Mutating a minibinder against a Flammeovirga OmpA-like domain

The target was an OmpA-like domain-containing protein from Flammeovirga.

Target sequence: MAVHGVVYSHKSKIIDNVEVVVYSFVKNENMTVLTPISSTLSDENGKFELQLENHSNYQIKCFKEGWKMENNAIILAKEAHGTQKIKINCQLKKADNYELLGELHQDKKDKFRIELFDAATNTVITLKDKVFDFKFQLDKQGGYILKVINEQDHILYMNRIDIKQTVSKTIIDLPSDQKKRFPIYPFTVNTSNINEEAHTELNLIVKRMKEKENIDIKIECHTDSRGDDDFNLKISQEQAKSIKNYLILQGVSSERIIIEGFGENFLLNECKNNVKCSNLKHLENRRVEYLFLVSSTR

Starting minibinder: SPDEARMAELRAEIRALFGEIPNFNYSNNDPEDFKGDEVPTRAKMTKKLQRVLGEMSLSALEAVADAIKVVRAQYRAEEARR

Predicted structure:
Amino acid sequence: MAVHGVVYSHKSKIIDNVEVVVYSFVKNENMTVLTPISSTLSDENGKFELQLENHSNYQIKCFKEGWKMENNAIILAKEAHGTQKIKINCQLKKADNYELLGELHQDKKDKFRIELFDAATNTVITLKDKVFDFKFQLDKQGGYILKVINEQDHILYMNRIDIKQTVSKTIIDLPSDQKKRFPIYPFTVNTSNINEEAHTELNLIVKRMKEKENIDIKIECHTDSRGDDDFNLKISQEQAKSIKNYLILQGVSSERIIIEGFGENFLLNECKNNVKCSNLKHLENRRVEYLFLVSSTR
Amino acid sequence: SPDEARMAELRAEIRALFGEIPNFNYSNNDPEDFKGDEVPTRAKMTKKLQRVLGEMSLSALEAVADAIKVVRAQYRAEEARR
């Protein structure tokens, strides 16, 4: 269906460059949540146009810095054949503006989705493809829940944020500092065979994952720099697979287990190829690391 | 029938929910609902709503009821912050 309308002020003046966002109503267990599905900008005449699917309900919300939407704009589905045209307007008034500035501290250049949830209105404001920083502009103070979510839909950070000031800042340390290391290297040298001493840590992992059904695990296997680079990559991948197979045999579902073999690509010290180092320094690099992740879909 | 009784309950619930929300407007896929630049009067919206709900299936009524509860929660939260 073709949706069009005008964004205007209380005094019937048009307002350009207003972000017009369409939300669908998504049922998530026992709660219906607004989820943004499409957006556009009002033009120099305050006009906007959108194409939406028939047979669904939508809410339209309009955003511009220093303005607050004054009306409640809902599109109700009609079970009708053919193309439909509807008009719906946004009315804005001047409002306070609050900023939330965030910094994402990470070792990698991963892209994240940032969700800001207002529990009082069940509304989510979403920013996509953020790497190092983000900014929200809000029309009210109060409590929000901030989530940082990776491309695999895992929640890497969740915290309550109270907006009391015109500008609020938060620093988010992403979970490389939540990584654990196997206290004893779990493989016989140059093999993917899990040694006896690894069973203690593996069994604690299994126990944790059986106690909490909404967590996944990411396992990262590393070699030192000695030997062929391609061999090191391949053996680390086989080692990661061996740990995954162990966890599966102990009753952990395969889809909850994420594995990576990195070979020598992420050394912890100067002991790269062509550098002379003691065996002890090489052993610092030869490690298995893991972290638990909260699933956003489970 | 049980479906007809449930649909009547849902229509009454939806109308009550709309009555709790000031400055509420809606548009459906009907060009006859096209208005000028201003929000329609509550009386016009109420009359139109009764007709539109009468044309909906049970599943459509359930979806609308769920959606309008979200909008009412937004209004109630906004009132609590004033």
């Amino acid at each position: 269906m073709a949706v069009h309308g005008v964004v205007y002020s209380h005094k019937s003046k048009i307002i350009d460059n207003v972000e017009v966002v369409v939300y669908s109503f998504v049922k998530n267990e026992n709660m219906t949540v607004l989820t943004p599905i499409s957006s556009t900008l009002s033009d120099e005449n305050g006009k906007f146009e959108l194409q939406l699917e028939n047979h669904s309900n939508y809410q339209i919300k309009c955003f511009k810095e220093g303005w607050k939407m004054e009306n409640n704009a809902i599109i109700l589905a009609k079970e009708a054949h053919g193309t439909q045209k509807i008009k719906i307007n946004c009315q804005l008034k001047k409002a306070d503006n609050y900023e939330l500035l965030g910094e994402l501290h990470q070792d990698k250049k991963d892209k994240f989705r940032i969700e800001l949830f207002d529990a009082a209105t069940n509304t989510v404001i979403t920013l996509k493809d953020k790497v190092f920083d983000f900014k929200f502009q809000l029309d009210k103070q109060g409590g929000y829940i901030l989530k940082v979510i990776n491309e695999q839909d895992h929640i890497l950070y969740m915290n309550r944020i109270d907006i009391k000031q015109t500008v609020s800042k938060t620093i988010i340390d992403l979970p490389s500092d939540q990584k654990k290391r196997f206290p004893i290297y779990p493989f016989t040298v140059n093999t993917s065979n899990i040694n006896e001493e690894a069973h203690t840590e593996l069994n604690l992992i299994v126990k944790r994952m059986k106690e909490k059904e909404n967590i996944d695990i990411k396992i990262e296997c590393h070699t030192d720099s000695r030997g062929d680079d391609d061999f090191n990559l391949k053996i680390s991948q086989e080692q990661a697979k061996s740990i995954k197979n162990y966890l599966i045999l102990q009753g952990v579902s395969s889809e909850r287990i994420i594995i990576e073999g990195f070979g020598e690509n992420f050394l912890l010290n100067e002991c790269k190829n062509n550098v002379k180092c003691s065996n002890l320094k090489h052993l610092e690099n030869r490690r298995v690391e893991y972290l638990f992740l909260v699933s956003s879909t489970r | 029938s049980p479906d007809e009784a449930r649909m009547a309950e849902l229509r009454a619930e939806i109308r009550a929910l709309f009555g709790e929300i000031p400055n509420f407007n809606y548009s459906n896929n009907d060009p006859e609902d096209f208005k000028g630049d201003e929000v329609p009067t509550r009386a016009k919206m109420t009359k139109k709503l009764q007709r539109v709900l009468g044309e909906m299936s049970l599943s459509a009524l359930e979806a609308v009821a769920d959606a309008i509860k979200v909008v009412r929660a937004q209004y109630r939260a906004e009132e609590a912050r004033r």

None of these binders was made or tested, so every structure and binding effect here is a prediction.

Round 1. G36S changed a binder loop glycine that only grazed the target's Lys87. Think of it as a predicted upgrade to binding over the starting design. The backbones of binder Ser36 and Asp33 both gained hydrogen bonds to Lys87, perhaps because the less flexible serine steadied the loop. This variant became the reference, the design to beat.

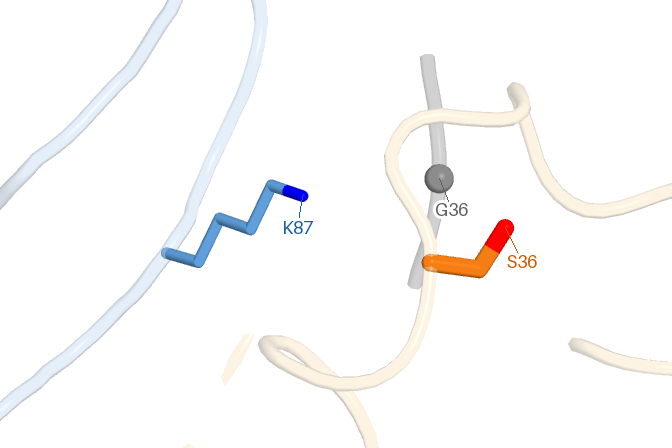
G36S beside target Lys87, with the old residue in gray, the new one in orange and the target in blue. Dashes in these pictures mark polar contacts in a single prediction; some don't hold up in repeat predictions, and the text doesn't count them.

Round 2. I21Q+S27I+A67M changed three binder positions. Ile21 had rested on target Asn72, and Ala67 on target Phe25. Ser27, in the binder's strand, had paired backbones with target Ile74 and Leu76 and hydrogen-bonded to the Lys87 backbone. By the model's reckoning, the variant was a weaker binder than the reference. Met67 reached more of the target, but the binder shifted and its strand lost its backbone pairing. Branched Ile27 may have been too bulky, though it was not tried alone.

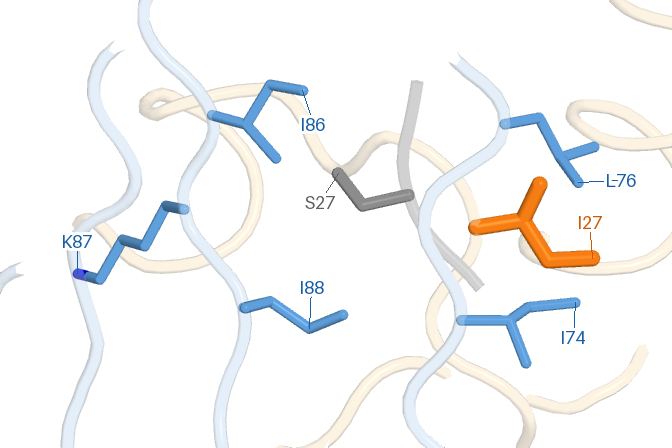
S27I among target Ile74, Leu76, Ile86, Lys87 and Ile88.

Round 3. S27Q+A80I+R81H replaced the same strand serine and two residues of the binder's last helix that had no lasting target contact. The prediction marked this as probably a far worse binder. Gln27 still paired with target Ile74 but lost the bonds to Leu76 and Lys87. Neither new helix residue engaged the target, making position 27 the likeliest cause.

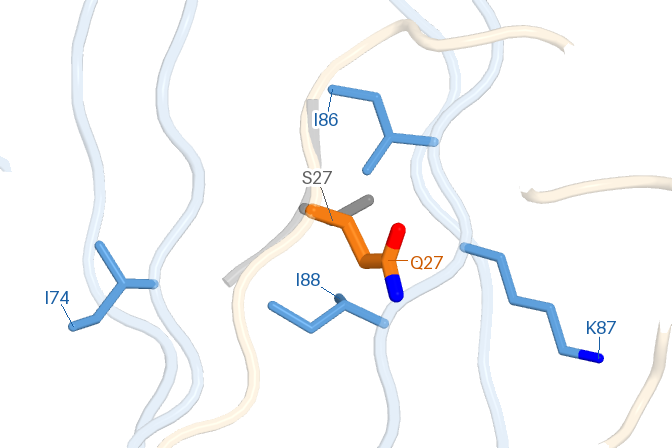
S27Q with target Ile74, Ile86, Lys87 and Ile88.

Round 4. A67I enlarged the binder's helix alanine that lay against target Phe25. Once it was in the sequence, predicted affinity was essentially unchanged, and the reference kept alanine. Ile67 also reached target Asn57, but binder Val71 slipped off Phe25, so gains and losses may have cancelled.

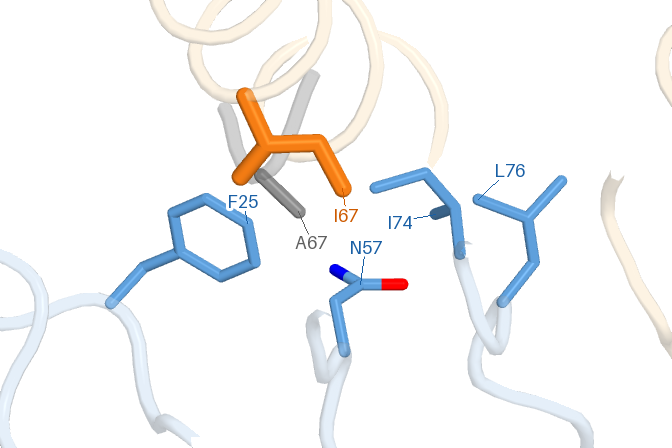
A67I with target Phe25, Asn57, Ile74 and Leu76.

Round 5. S27L+Q74L+R81Q altered the binder's strand serine, its Gln74, which hydrogen-bonded to target Gln59, and its unengaged Arg81. For binding to the target, the combination was predicted to be detrimental. Leu74 met target Leu34 and Gln81 bonded to target Lys140. Leu27 touched target Leu76 and Ile86 but lacked the serine's hydrogen bonds to Leu76 and Lys87, suggesting that greasy contact was a poor substitute for them.

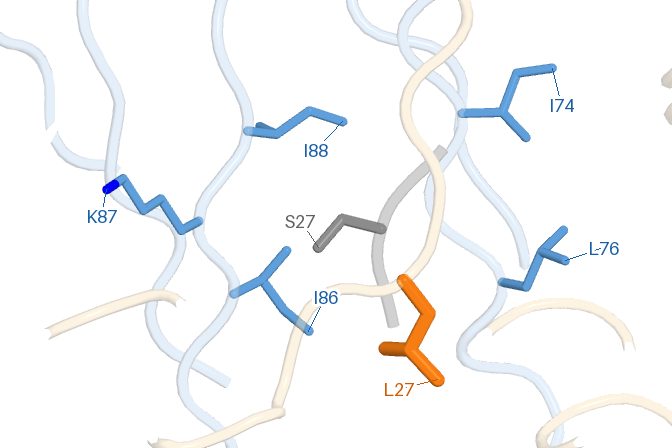
S27L among target Ile74, Leu76, Ile86, Lys87 and Ile88.

Round 6. Y26F removed the hydroxyl from a binder strand tyrosine lying against target Ile74 and Leu76. Think of this as a large upgrade to modelled binding, and it was carried into the reference. Phe26 kept the same partners, while binder Asn23 and Ser36 gained hydrogen bonds to target Asn72 and Asn89, respectively. The contacts alone hardly explained so large an effect. One possibility is that this nonpolar patch had buried the hydroxyl without a good partner.

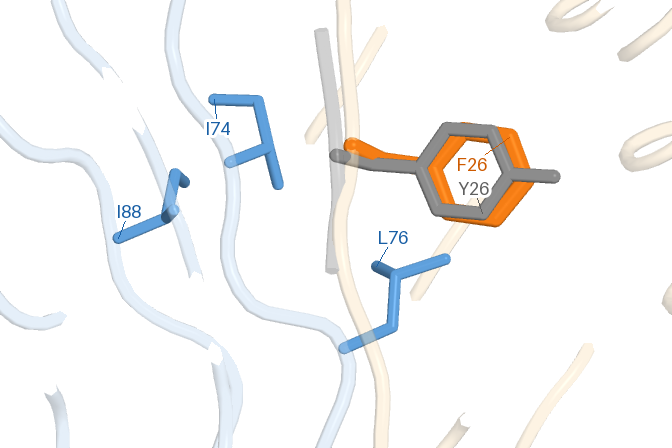
Y26F beside target Ile74, Leu76 and Ile88.

Round 7. F24L+V64F+I68L exchanged three hydrophobic binder residues. Strand residue Phe24 had touched target Ile74; in the last helix, Val64 had touched target Leu76 and Ile68 had no regular target partner. The model reckoned this a stronger binder, and it became the reference. Leu24 contacted target Asn72 as well as Ile74, Phe64 stayed on Leu76, and Leu68 just brushed Ile74. The trio may have fitted more snugly around the target's strand, but no single mutation could be credited.

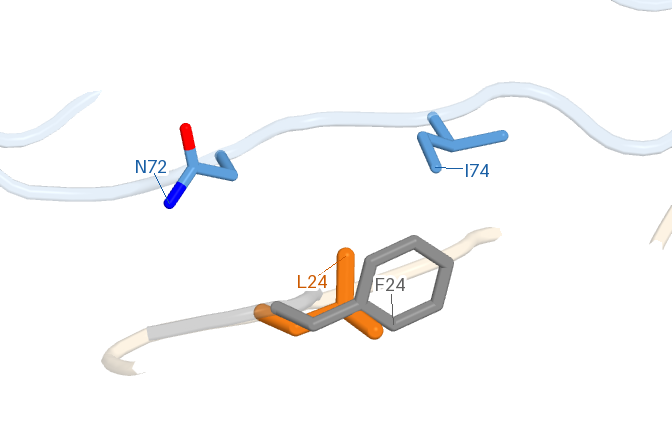
F24L beside target Asn72 and Ile74.

Round 8. N23H changed a binder loop residue that hydrogen-bonded to the backbone of target Glu70, touched Asn71 and paired backbones with Asn72. The computed verdict was probably a neutral change, and it was not kept. His23 traded the Glu70 bond for simple contact but retained the backbone pairing, which seemed to matter more than the side chain.

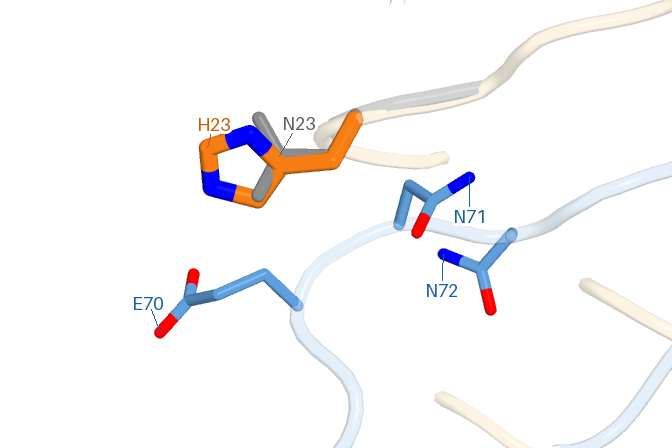
N23H with target Glu70, Asn71 and Asn72.

Round 9. I21H+N29Q+D37H changed three binder loop residues. Ile21 had touched target Asn72, Asn29 had touched target Thr83, and Asp37 had contacted target Val6 and formed a salt bridge with Lys87. With these mutations in place, expected affinity was lower. Gln29 gained hydrogen bonds to the target backbone at His81 and Gln84, but His21 disengaged and His37 reduced the salt bridge to a hydrogen bond. Losing that charge pair was a plausible cause, though not an isolated one.

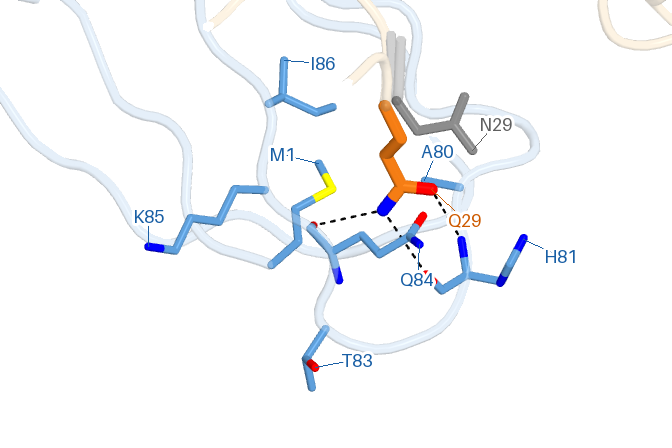
N29Q near target Ala80, His81, Thr83, Gln84 and Ile86.

Round 10. N25H+F26Q+S27L rewrote most of the binder's strand. Asn25 and Ser27 had paired with the target backbone at Asn72, Ile74 and Leu76, while Phe26 covered the latter two side chains. For binding, the set was predicted to be highly detrimental. Of those backbone pairings, only the one with Asn72 survived, and Gln26 left Ile74 and Leu76 for target Ile88. A polar residue at 26 and a bulky one at 27 probably undermined packing and pairing together.

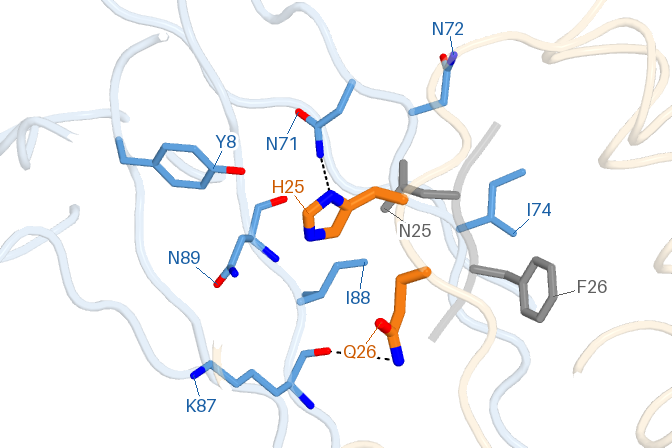
N25H+F26Q near target Asn71, Asn72, Ile74 and Ile88.

Round 11. E38R reversed the charge of a binder loop residue that leaned on target Tyr8 and hydrogen-bonded to Ser12 and Asn89. Think of it as neutral for predicted binding, so the reference stood. Arg38 kept all three partners, now bonding to the backbone of Ser12, which suggested that charge mattered little here.

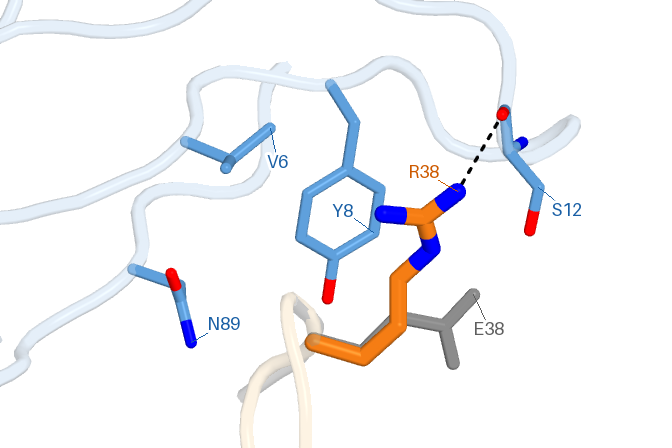
E38R with target Val6, Tyr8, Ser12 and Asn89.

Round 12. I21L swapped the binder's loop isoleucine, which rested on target Asn72, for its isomer. By the model's reckoning, the variant bound about as well as the reference, which stayed in place. Leu21 made no consistent contact, and binder Pro22 lost its backbone bond to Asn72. Either these contacts were dispensable, or a new salt bridge from binder Glu78 to target Lys68 may have compensated.

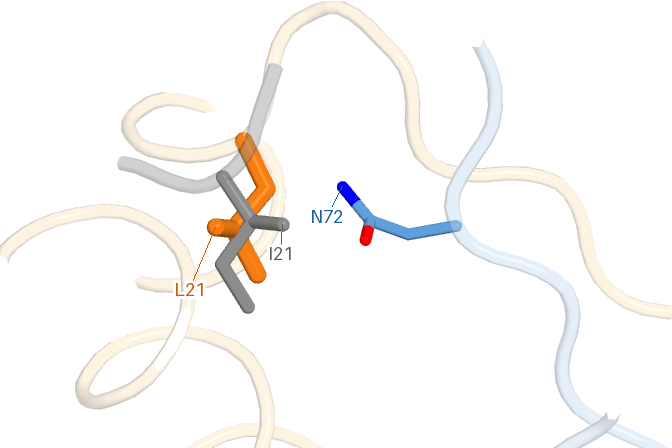
I21L beside target Asn72.

Round 13. F26V+F34A+S57N replaced binder Phe26, on target Ile74 and Leu76; Phe34, which reached from a short helix to target Lys85, Ile86 and Lys87; and loop residue Ser57, hydrogen-bonded to target Glu79. The prediction read as probably neutral, and the set was not kept. Val26 still touched Leu76, Ala34 only skimmed Lys87, and Asn57 held Glu79 through its backbone. Apparently neither aromatic ring was essential, at least in this combination.

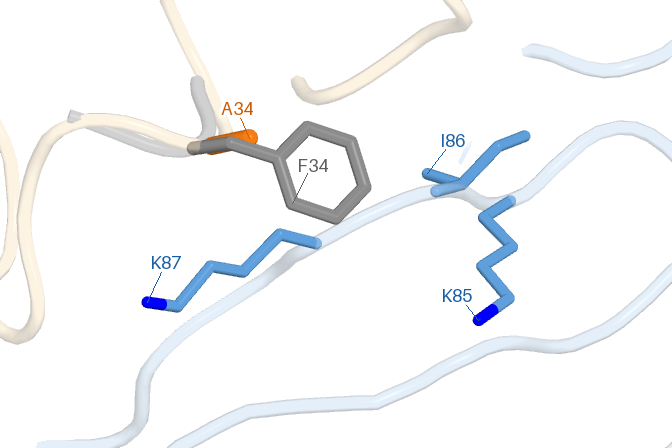
F34A beside target Lys85, Ile86 and Lys87.

Round 14. F34Q+E38R+Q74E revisited binder Phe34, which lay along target Lys85 to Lys87, Glu38, on target Tyr8, Ser12 and Asn89, and Gln74, bonded to target Gln59. Once all three were in, computed affinity was about the same, and the reference remained. Gln34 hydrogen-bonded to target His4 and the Lys85 backbone, Arg38 kept its predecessor's partners, and Glu74 formed a salt bridge with target Lys61. The new polar contacts seemed to be an even trade for the old ones.

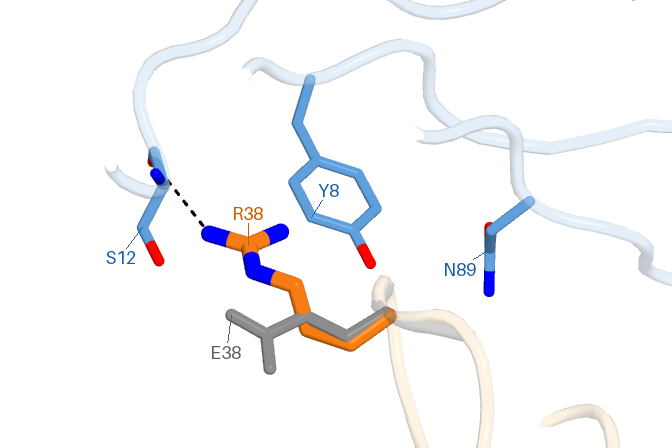
E38R with target Tyr8, Ser12 and Asn89.

The best design overall was the round 7 variant, carrying F24L+Y26F+G36S+V64F+I68L. It was predicted to bind far better than the start, with a confidently modelled interface.

Final sequence: SPDEARMAELRAEIRALFGEIPNLNFSNNDPEDFKSDEVPTRAKMTKKLQRVLGEMSLSALEAFADALKVVRAQYRAEEARR

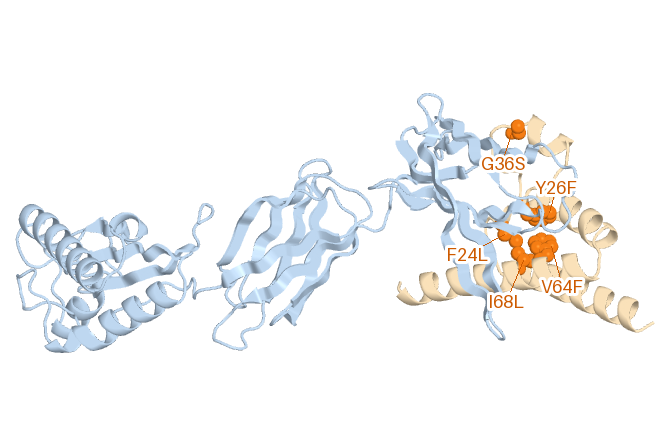
The whole final complex, with the target in pale blue, the binder in pale orange and side chains that differ from the start as orange spheres.

For this target, the predictions favored a binder whose residues 23 to 27 paired backbones with target Asn72, Ile74 and Leu76. Binder position 27 appeared to need a small hydrogen-bonding serine. Position 26 appeared to need a nonpolar side chain: phenylalanine far outranked tyrosine, and valine was tolerated in combination. Binder Leu24, Phe64 and Leu68 were favored as a hydrophobic group around the same target strand. Beside target Lys87, the model preferred serine to glycine at binder position 36 and, less certainly, a negative charge at 37.

Binder positions 23, 34, 38, 57, 67 and 74 accepted some substitutions without predicted gain, so extra contacts alone were not enough. The predictions argued against polar groups at 26 and, most consistently, larger side chains at 27. Those larger residues always came with other mutations, but every variant carrying one lost strand pairing and ranked lower.